Side-chain swaps in a nanobody against ribosomal protein uS17

The target is small ribosomal subunit protein uS17 from the Patescibacteria group: MTTTNSSKRTDVRRSLIGTVTSNAMAKTIVVRVERMVQHPKYGKTYMVSKKYKAHDAEGKARLGDVVEIQETRPLSADKRWRYIKTITENK

The starting nanobody, numbered sequentially like the target: QVQLVESGGGLVQAGASLRLSCAASGSISDASGYLMGWYRQAPGKQRELVAAILILSGITNYADSVKGRFTISRDRAKNMVYLQMNSLKPEDTAVYYCNFIGTRDGRREESWGQGTQVTVSS

Predicted starting complex, target first:
């Protein structure tokens, strides 16, 4: 990696936990992560979600699994996360 | 940090029911990826997942050995998770632990309760 590798900035690698919503692409999963957000003007709390692409080199994650993903160096334009482990399997 | 307190364990006969409760408190309002669940550990065995629920969406997951007999549910307003255990078998005897997993500012958090004993006599 040359001069632009942000993974070498000594930041603690960030983790996310969410549900696998797609594993259609080879070695790539889509993970939906949910959070509570407080509206800055009205003060009420509401739920939002965001989808993240993650690298799953060994193809371990299955649709509906709850997984942990971790920030990594960019593997592609849209893929900055990697699969770490399955927390609960969708059976 | 999230604190967890279990209740509802006890000694029952095979075929009976029990309801476990887990109260979550502490700094949970800004966590994401809110997964809560129940694990159990019998003497000499590894801790195993029993049931889990994503608190925000309500999506559930169960171990094969408990499907159809156990039901996990939550009350988001009270920060409570419940495990309804029906048709109990001696094989369900274990210490049951409530578990929380989530992230805050990208940092993974995990909390465990101290456990509640469930004993099912034949």
């Amino acid at each position: 990696m040359t001069t632009t590798n942000s993974s070498k900035r000594t930041d603690v690698r960030r983790s996310l936990i969410g549900t696998v919503t797609s594993n259609a692409m080879a070695k790539t999963i889509v993970v939906r992560v949910e959070r509570m957000v407080q509206h800055p003007k009205y003060g009420k709390t509401y739920m939002v979600s965001k989808k993240y692409k993650a690298h799953d080199a060994e193809g371990k994650a299955r649709l509906g699994d709850v997984v942990e993903i971790q920030e990594t160096r960019p593997l592609s334009a849209d893929k900055r996360w990697r699969y770490i482990k399955t927390i609960t399997e969708n059976k | 940090q999230v604190q967890l307190v279990e209740s509802g364990g006890g000694l029952v006969q095979a075929g009976a029911s029990l309801r476990l409760s887990c109260a979550a408190s502490g700094s949970i309002s800004d966590a994401s990826g809110y997964l809560m669940g129940w694990y159990r550990q019998a003497p000499g065995k590894q801790r195993e997942l029993v049931a889990a629920i994503l608190i925000l969406s309500g999506i559930t997951n169960y171990a094969d050995s408990v499907k159809g007999r156990f039901t996990i549910s939550r009350d988001r307003a009270k920060n409570m998770v419940y495990l309804q255990m029906n048709s109990l078998k001696p094989e369900d005897t274990a210490v049951y632990y409530c578990n929380f997993i989530g992230t805050r500012d990208g940092r993974r958090e995990e909390s465990w309760g101290q456990g509640t004993q469930v004993t099912v006599s034949s």

All structures and binding effects here come from computation, not from measurement.

What does S32E do in the nanobody's CDR1? Predicted affinity rises. Serine and glutamate both rest against target R35, so the contacts alone leave the gain unexplained, though a negative charge plausibly suits that arginine. This variant becomes the incumbent, the best design so far and the base for further swaps.

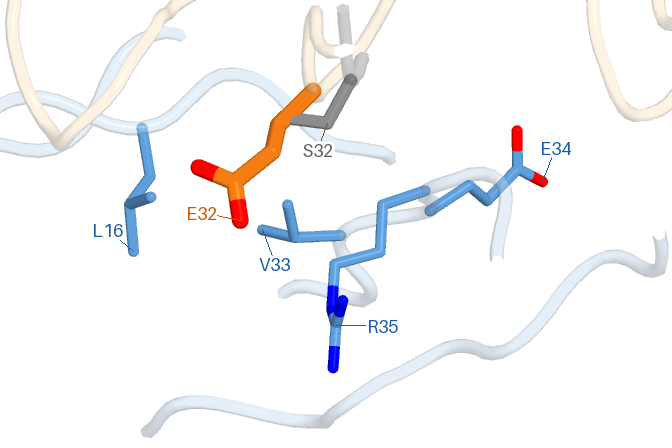
S32E beside target L16, V33, E34 and R35, with the old side chain gray, the new one orange and target residues blue. These views use one predicted model apiece and draw its polar contacts as dashes; only those that persist from model to model count as bonds in the text.

How about I101Q with R108V, both in CDR3? Computed binding goes up, and both swaps are kept. Glutamine only grazes target I17 and I87, where isoleucine packed. Valine lies against target E68, giving up arginine's salt bridge there but also removing a positive charge near target K85. That relief may help, although neither swap is tested alone.

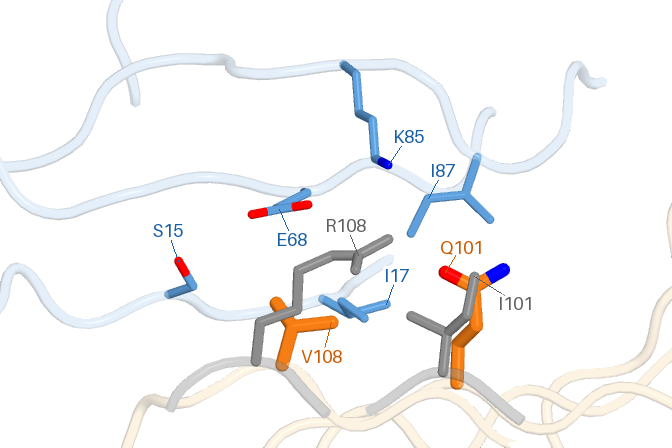
R108V and I101Q with target S15, I17, E68, K85 and I87.

Where do A31S in CDR1 and S57P in CDR2 lead? The pair is predicted to weaken binding greatly. Binder residue 31 skims target R35 and M36 either way. Binder S57, however, hydrogen-bonded to target E34 through backbone and side chain, whereas proline, lacking both amide hydrogen and hydroxyl, merely leans on it. That loss is the likelier cause.

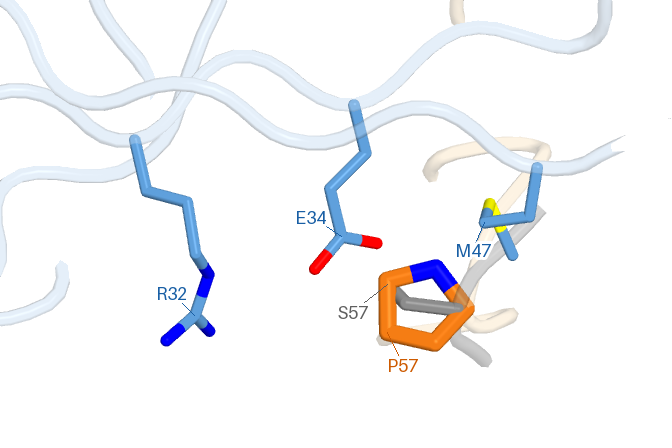
S57P with target R32, E34 and M47.

What happens with G33K in CDR1 and I59V in CDR2? The variant comes out far behind in the prediction and docks differently. Glycine's backbone hydrogen bond to the target E34 backbone disappears, and lysine puts its charge near target R32, probably unfavorably. Binder residue 59 stays marginal, its faint contact moving from target R32 to M36.

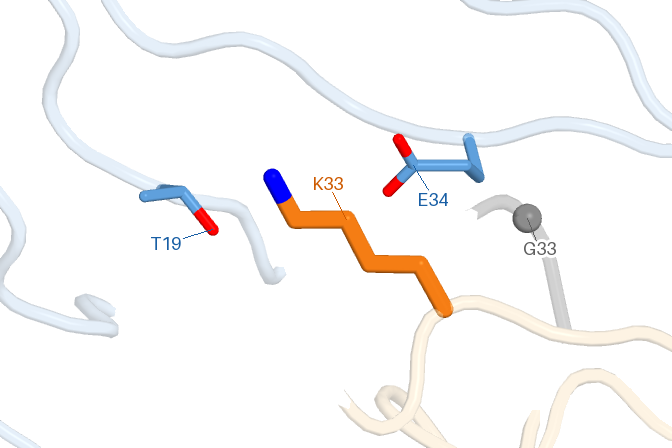
G33K with target T19 and E34, the old binder laid onto the new pose.

And L54F alone, in CDR2? Predicted affinity falls steeply. Leucine packed on target V66, and phenylalanine reaches target G18 and E34 as well. Meanwhile binder L35 loses target I87, and binder N61 loses its hydrogen bond and packing with target T88. The larger ring seems to unsettle its neighbors.

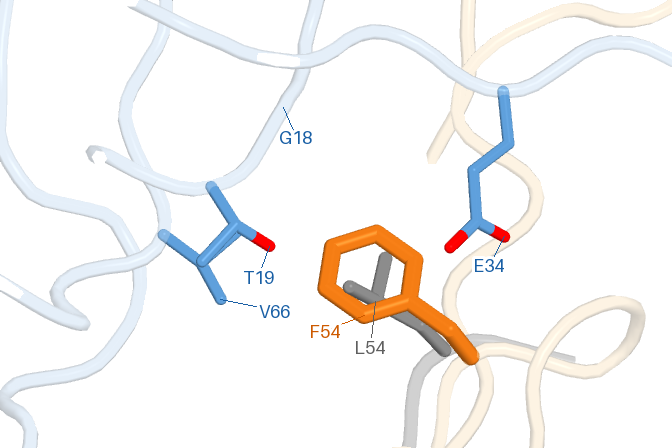
L54F with target G18, T19, E34 and V66.

What of A31G in CDR1 together with G102V in CDR3? The pair is expected to enhance affinity and joins the incumbent. Both positions remain at the fringe, 31 near target R35 and M36, 102 near target I17. Elsewhere, binder E32 gains packing on target L16 and V33, binder N61 trades its hydrogen bond to target E89 for packing, and binder S57 loses its backbone bond. The loops may settle more favorably, but the credit cannot be divided.

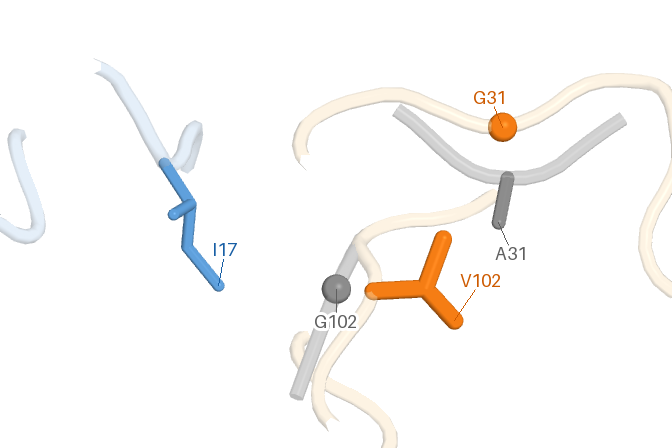
A31G and G102V with target I17.

How do G33N in CDR1 and D105L in CDR3 fare? Computed binding drops sharply. No reliable pose emerges, so the new contacts cannot be read. Binder D105 had only brushed target R14, while binder G33 bonded to the target E34 backbone, making the loss of glycine the stronger suspect.

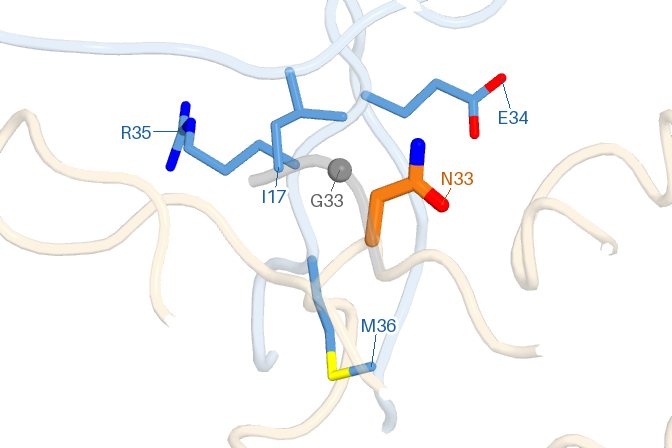
G33N with target I17, E34, R35 and M36, the variant laid onto the earlier design's pose.

What follows from G106D and R107Y, neighbors in CDR3? They are expected to reduce affinity substantially. The pose changes, and neither new residue keeps a stable hold on the target. Tyrosine removes a positive charge near target R9, but the backbone hydrogen bond between binder G106 and target S15 also goes, perhaps costing the loop an anchor.

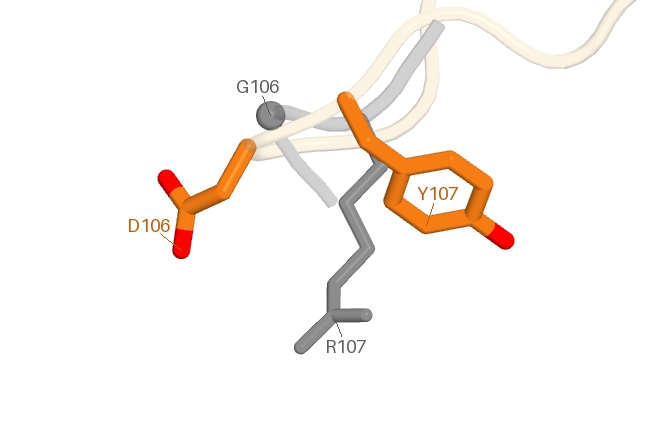
G106D and R107Y, the old binder laid onto the new pose, with no target residue close enough to draw.

What does G33L do by itself in CDR1? Predicted affinity plunges, and the complex cannot be modelled with confidence. This time the swap at 33 is solely responsible. Glycine probably lets the binder's backbone approach target E34 in a way that a bulky side chain obstructs.

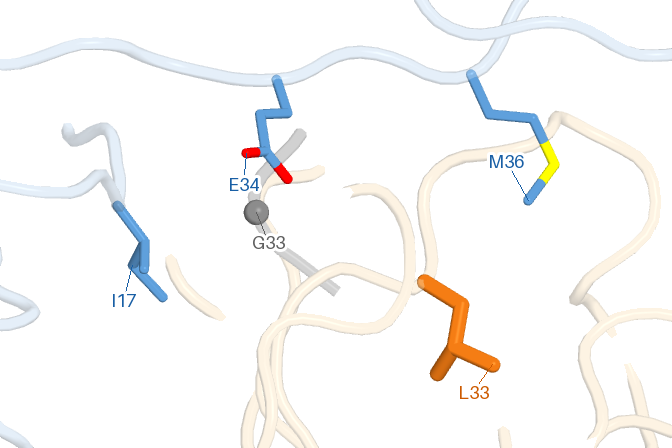
G33L with target I17, E34 and M36, the variant laid onto the earlier design's pose.

Suppose E32Y in CDR1 is paired with G106D in CDR3? The variant lands far behind in the prediction. Tyrosine retains glutamate's packing on target L16, V33 and R35, without the charge. Aspartate forms a salt bridge with target R14 but loses the backbone bond to target S15. Binder T103 now bonds to that serine and leaves target I17, which binder V108 picks up. The new bonds apparently fail to offset the losses.

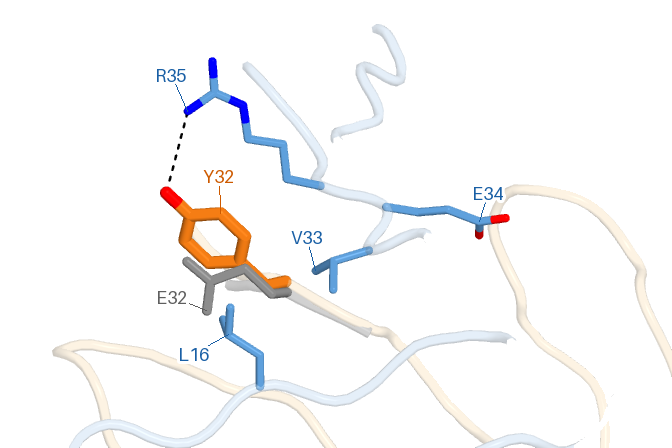
E32Y with target L16, V33, E34 and R35.

What is the effect of Y34K in CDR1? It is predicted to weaken binding. Tyrosine lay against target M36, whereas lysine only grazes target E34. The pose shifts, and binder T103 loses target I17. An aromatic ring probably suits the methionine better than a flexible, charged chain does.

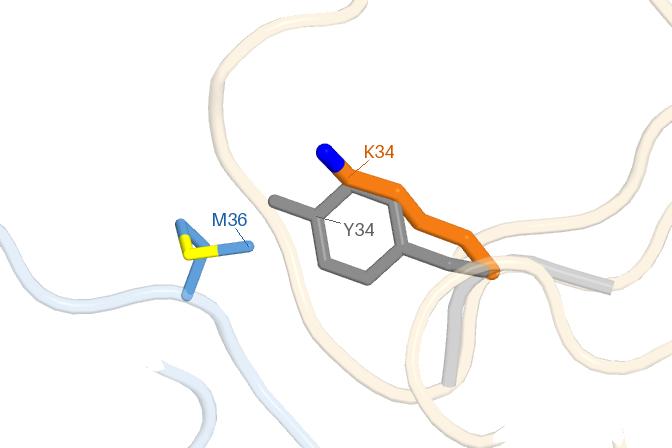
Y34K with target M36.

How do L56M and S57N play out in CDR2? Computed binding goes down a long way. Methionine keeps leucine's packing on target E34, M36 and M47 but loses R35. Asparagine, like serine, hydrogen-bonds to target E34, and adds packing there. Such modest contact changes do not readily explain so large a fall.

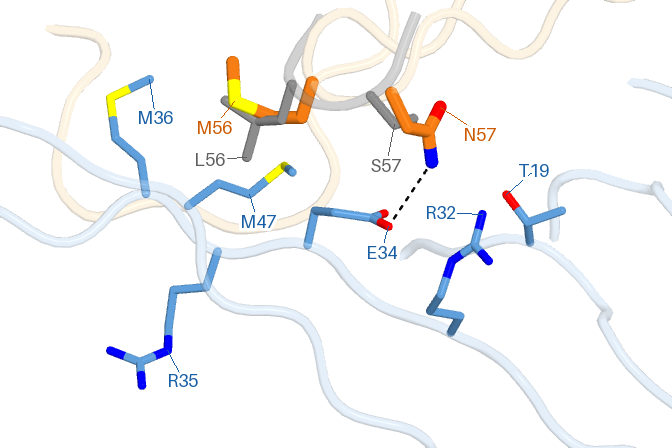
L56M and S57N with target T19, R32, E34, R35, M36 and M47.

And L35M, in CDR1? Predicted affinity falls heavily. Leucine sat on target V66 and I87, while methionine, in a different pose, meets target M36, T45, Y46 and M47. Both side chains are hydrophobic, so leucine's branched shape may be what the original patch favors.

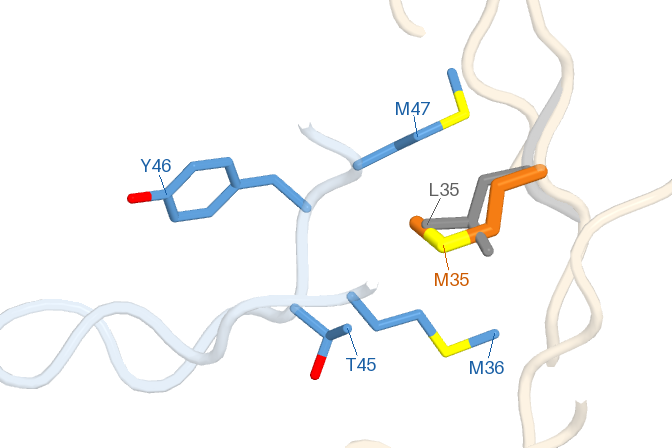
L35M with target M36, T45, Y46 and M47, the old binder laid onto the new pose.

What comes of G31L in CDR1 with V108R in CDR3? The pair comes out behind in the prediction. Leucine gains a backbone hydrogen bond to target M36, which glycine only skimmed. Arginine restores both the salt bridge to target E68 and the like charge near target K85. Binder S57 and N61 regain hydrogen bonds, while binder E32 loses target V33. Either swap could carry the cost, but extra bonds clearly guarantee nothing.

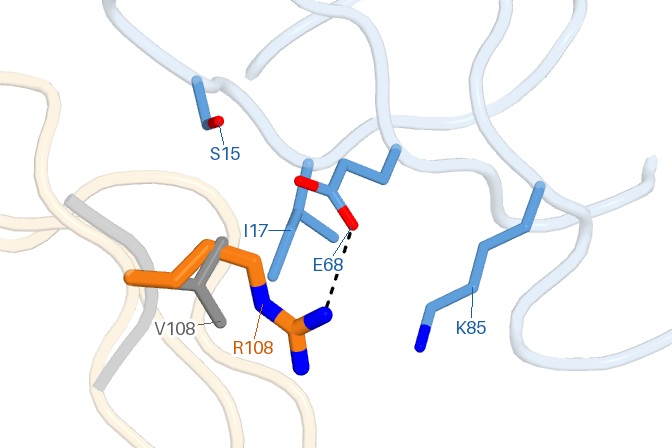
V108R with target S15, I17, E68 and K85.

Where do G33A in CDR1 and R107K in CDR3 leave us? They are expected to reduce affinity greatly. Alanine keeps the backbone bond to target E34 and packs on target I17, while lysine leaves the vicinity of target R9 and brushes S15. Despite some gains elsewhere, binder T103 loses target S15 and I17, and binder E32 loses target L16. Even a methyl group at 33 may crowd the interface, though the lysine could contribute.

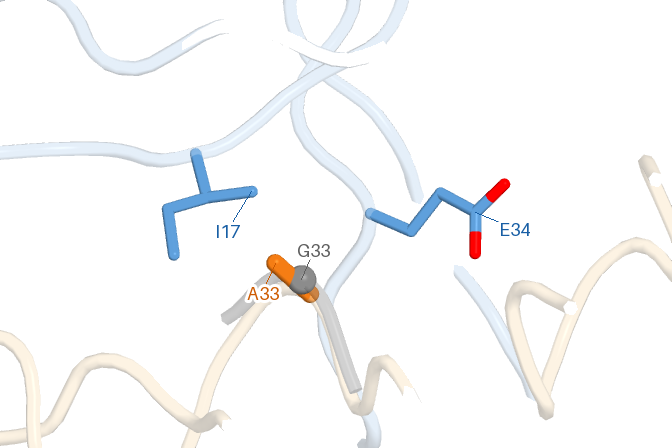
G33A with target I17 and E34.

What about G31D alone, in CDR1? Computed binding goes down sharply. Aspartate, like glycine, hardly meets target R35 and M36. Binder S57 and V108 gain contacts, but binder E32 loses target L16 and V33, and binder T103 loses target I17. The effect looks indirect, perhaps through reduced loop flexibility or a charge placed beside binder E32.

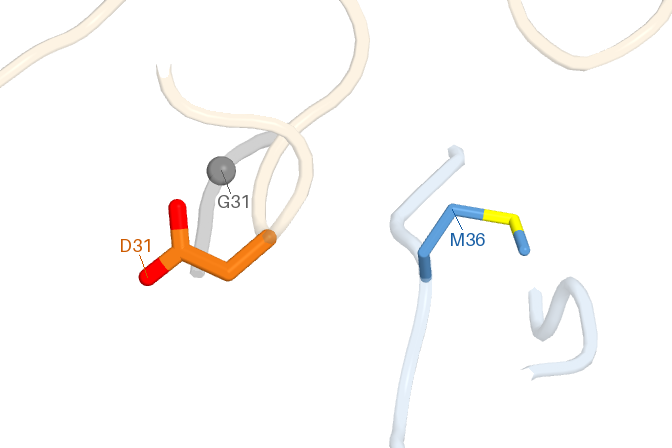
G31D with target M36.

How do E32M in CDR1 and G106N in CDR3 compare with the incumbent? They are predicted to weaken binding considerably. Methionine preserves the packing on target L16, V33 and R35, and asparagine keeps the backbone bond to target S15 while reaching R14. Target I17 again passes from binder T103 to V108. That rearrangement or the missing negative charge could be responsible.

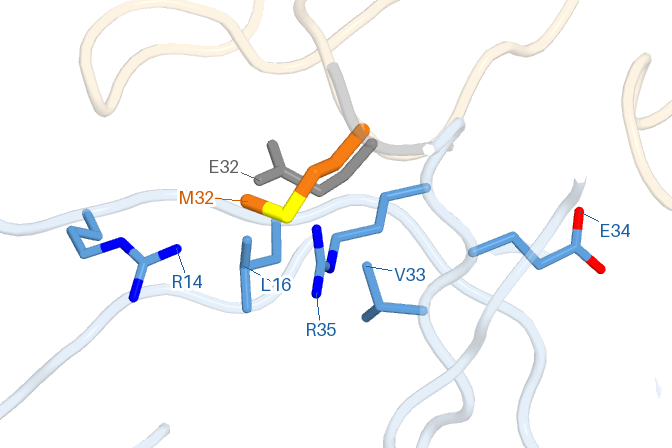
E32M with target R14, L16, V33, E34 and R35.

The best design overall carries A31G, S32E, I101Q, G102V and R108V. It comes out far ahead of the start in the prediction, with a confidently modelled interface: QVQLVESGGGLVQAGASLRLSCAASGSISDGEGYLMGWYRQAPGKQRELVAAILILSGITNYADSVKGRFTISRDRAKNMVYLQMNSLKPEDTAVYYCNFQVTRDGRVEESWGQGTQVTVSS

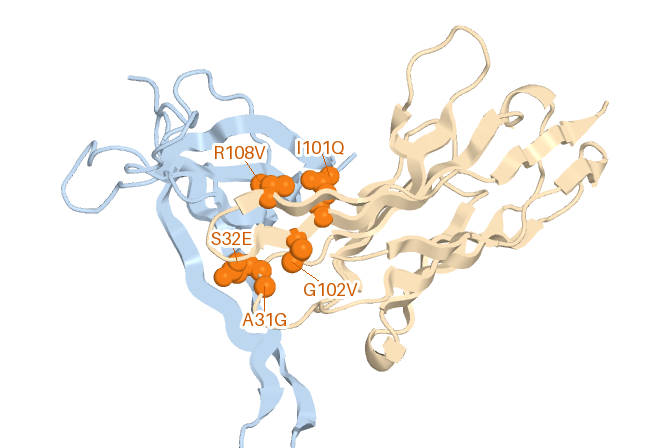
The whole final complex, target pale blue and binder pale orange, with side chains that differ from the start as orange spheres.

What, then, does this target want? The predictions favor close backbone contact with its strands, through binder G33 at target E34 and binder G106 at target S15. The case for glycine is firmest at 33, since 106 only changed alongside other positions. In CDR1 they also favor glycine at 31, glutamate at 32 by target R35, and tyrosine at 34 on target M36.

Leucine is preferred at binder positions 35 and 54, covering the hydrophobic patch around target V66 and I87. The best design also keeps binder L56 against target M36 and M47, small polar S57 bonded to target E34, N61 bonded to target T88, and neutral V108 near target E68 and K85. Binder T103 on target I17 appears worth preserving, as several weaker variants lose that contact.

The predictions argue against side chains at binder position 33, aspartate at 31, lysine at 34, methionine at 35 and phenylalanine at 54, and against chasing a new salt bridge at the expense of the existing fit.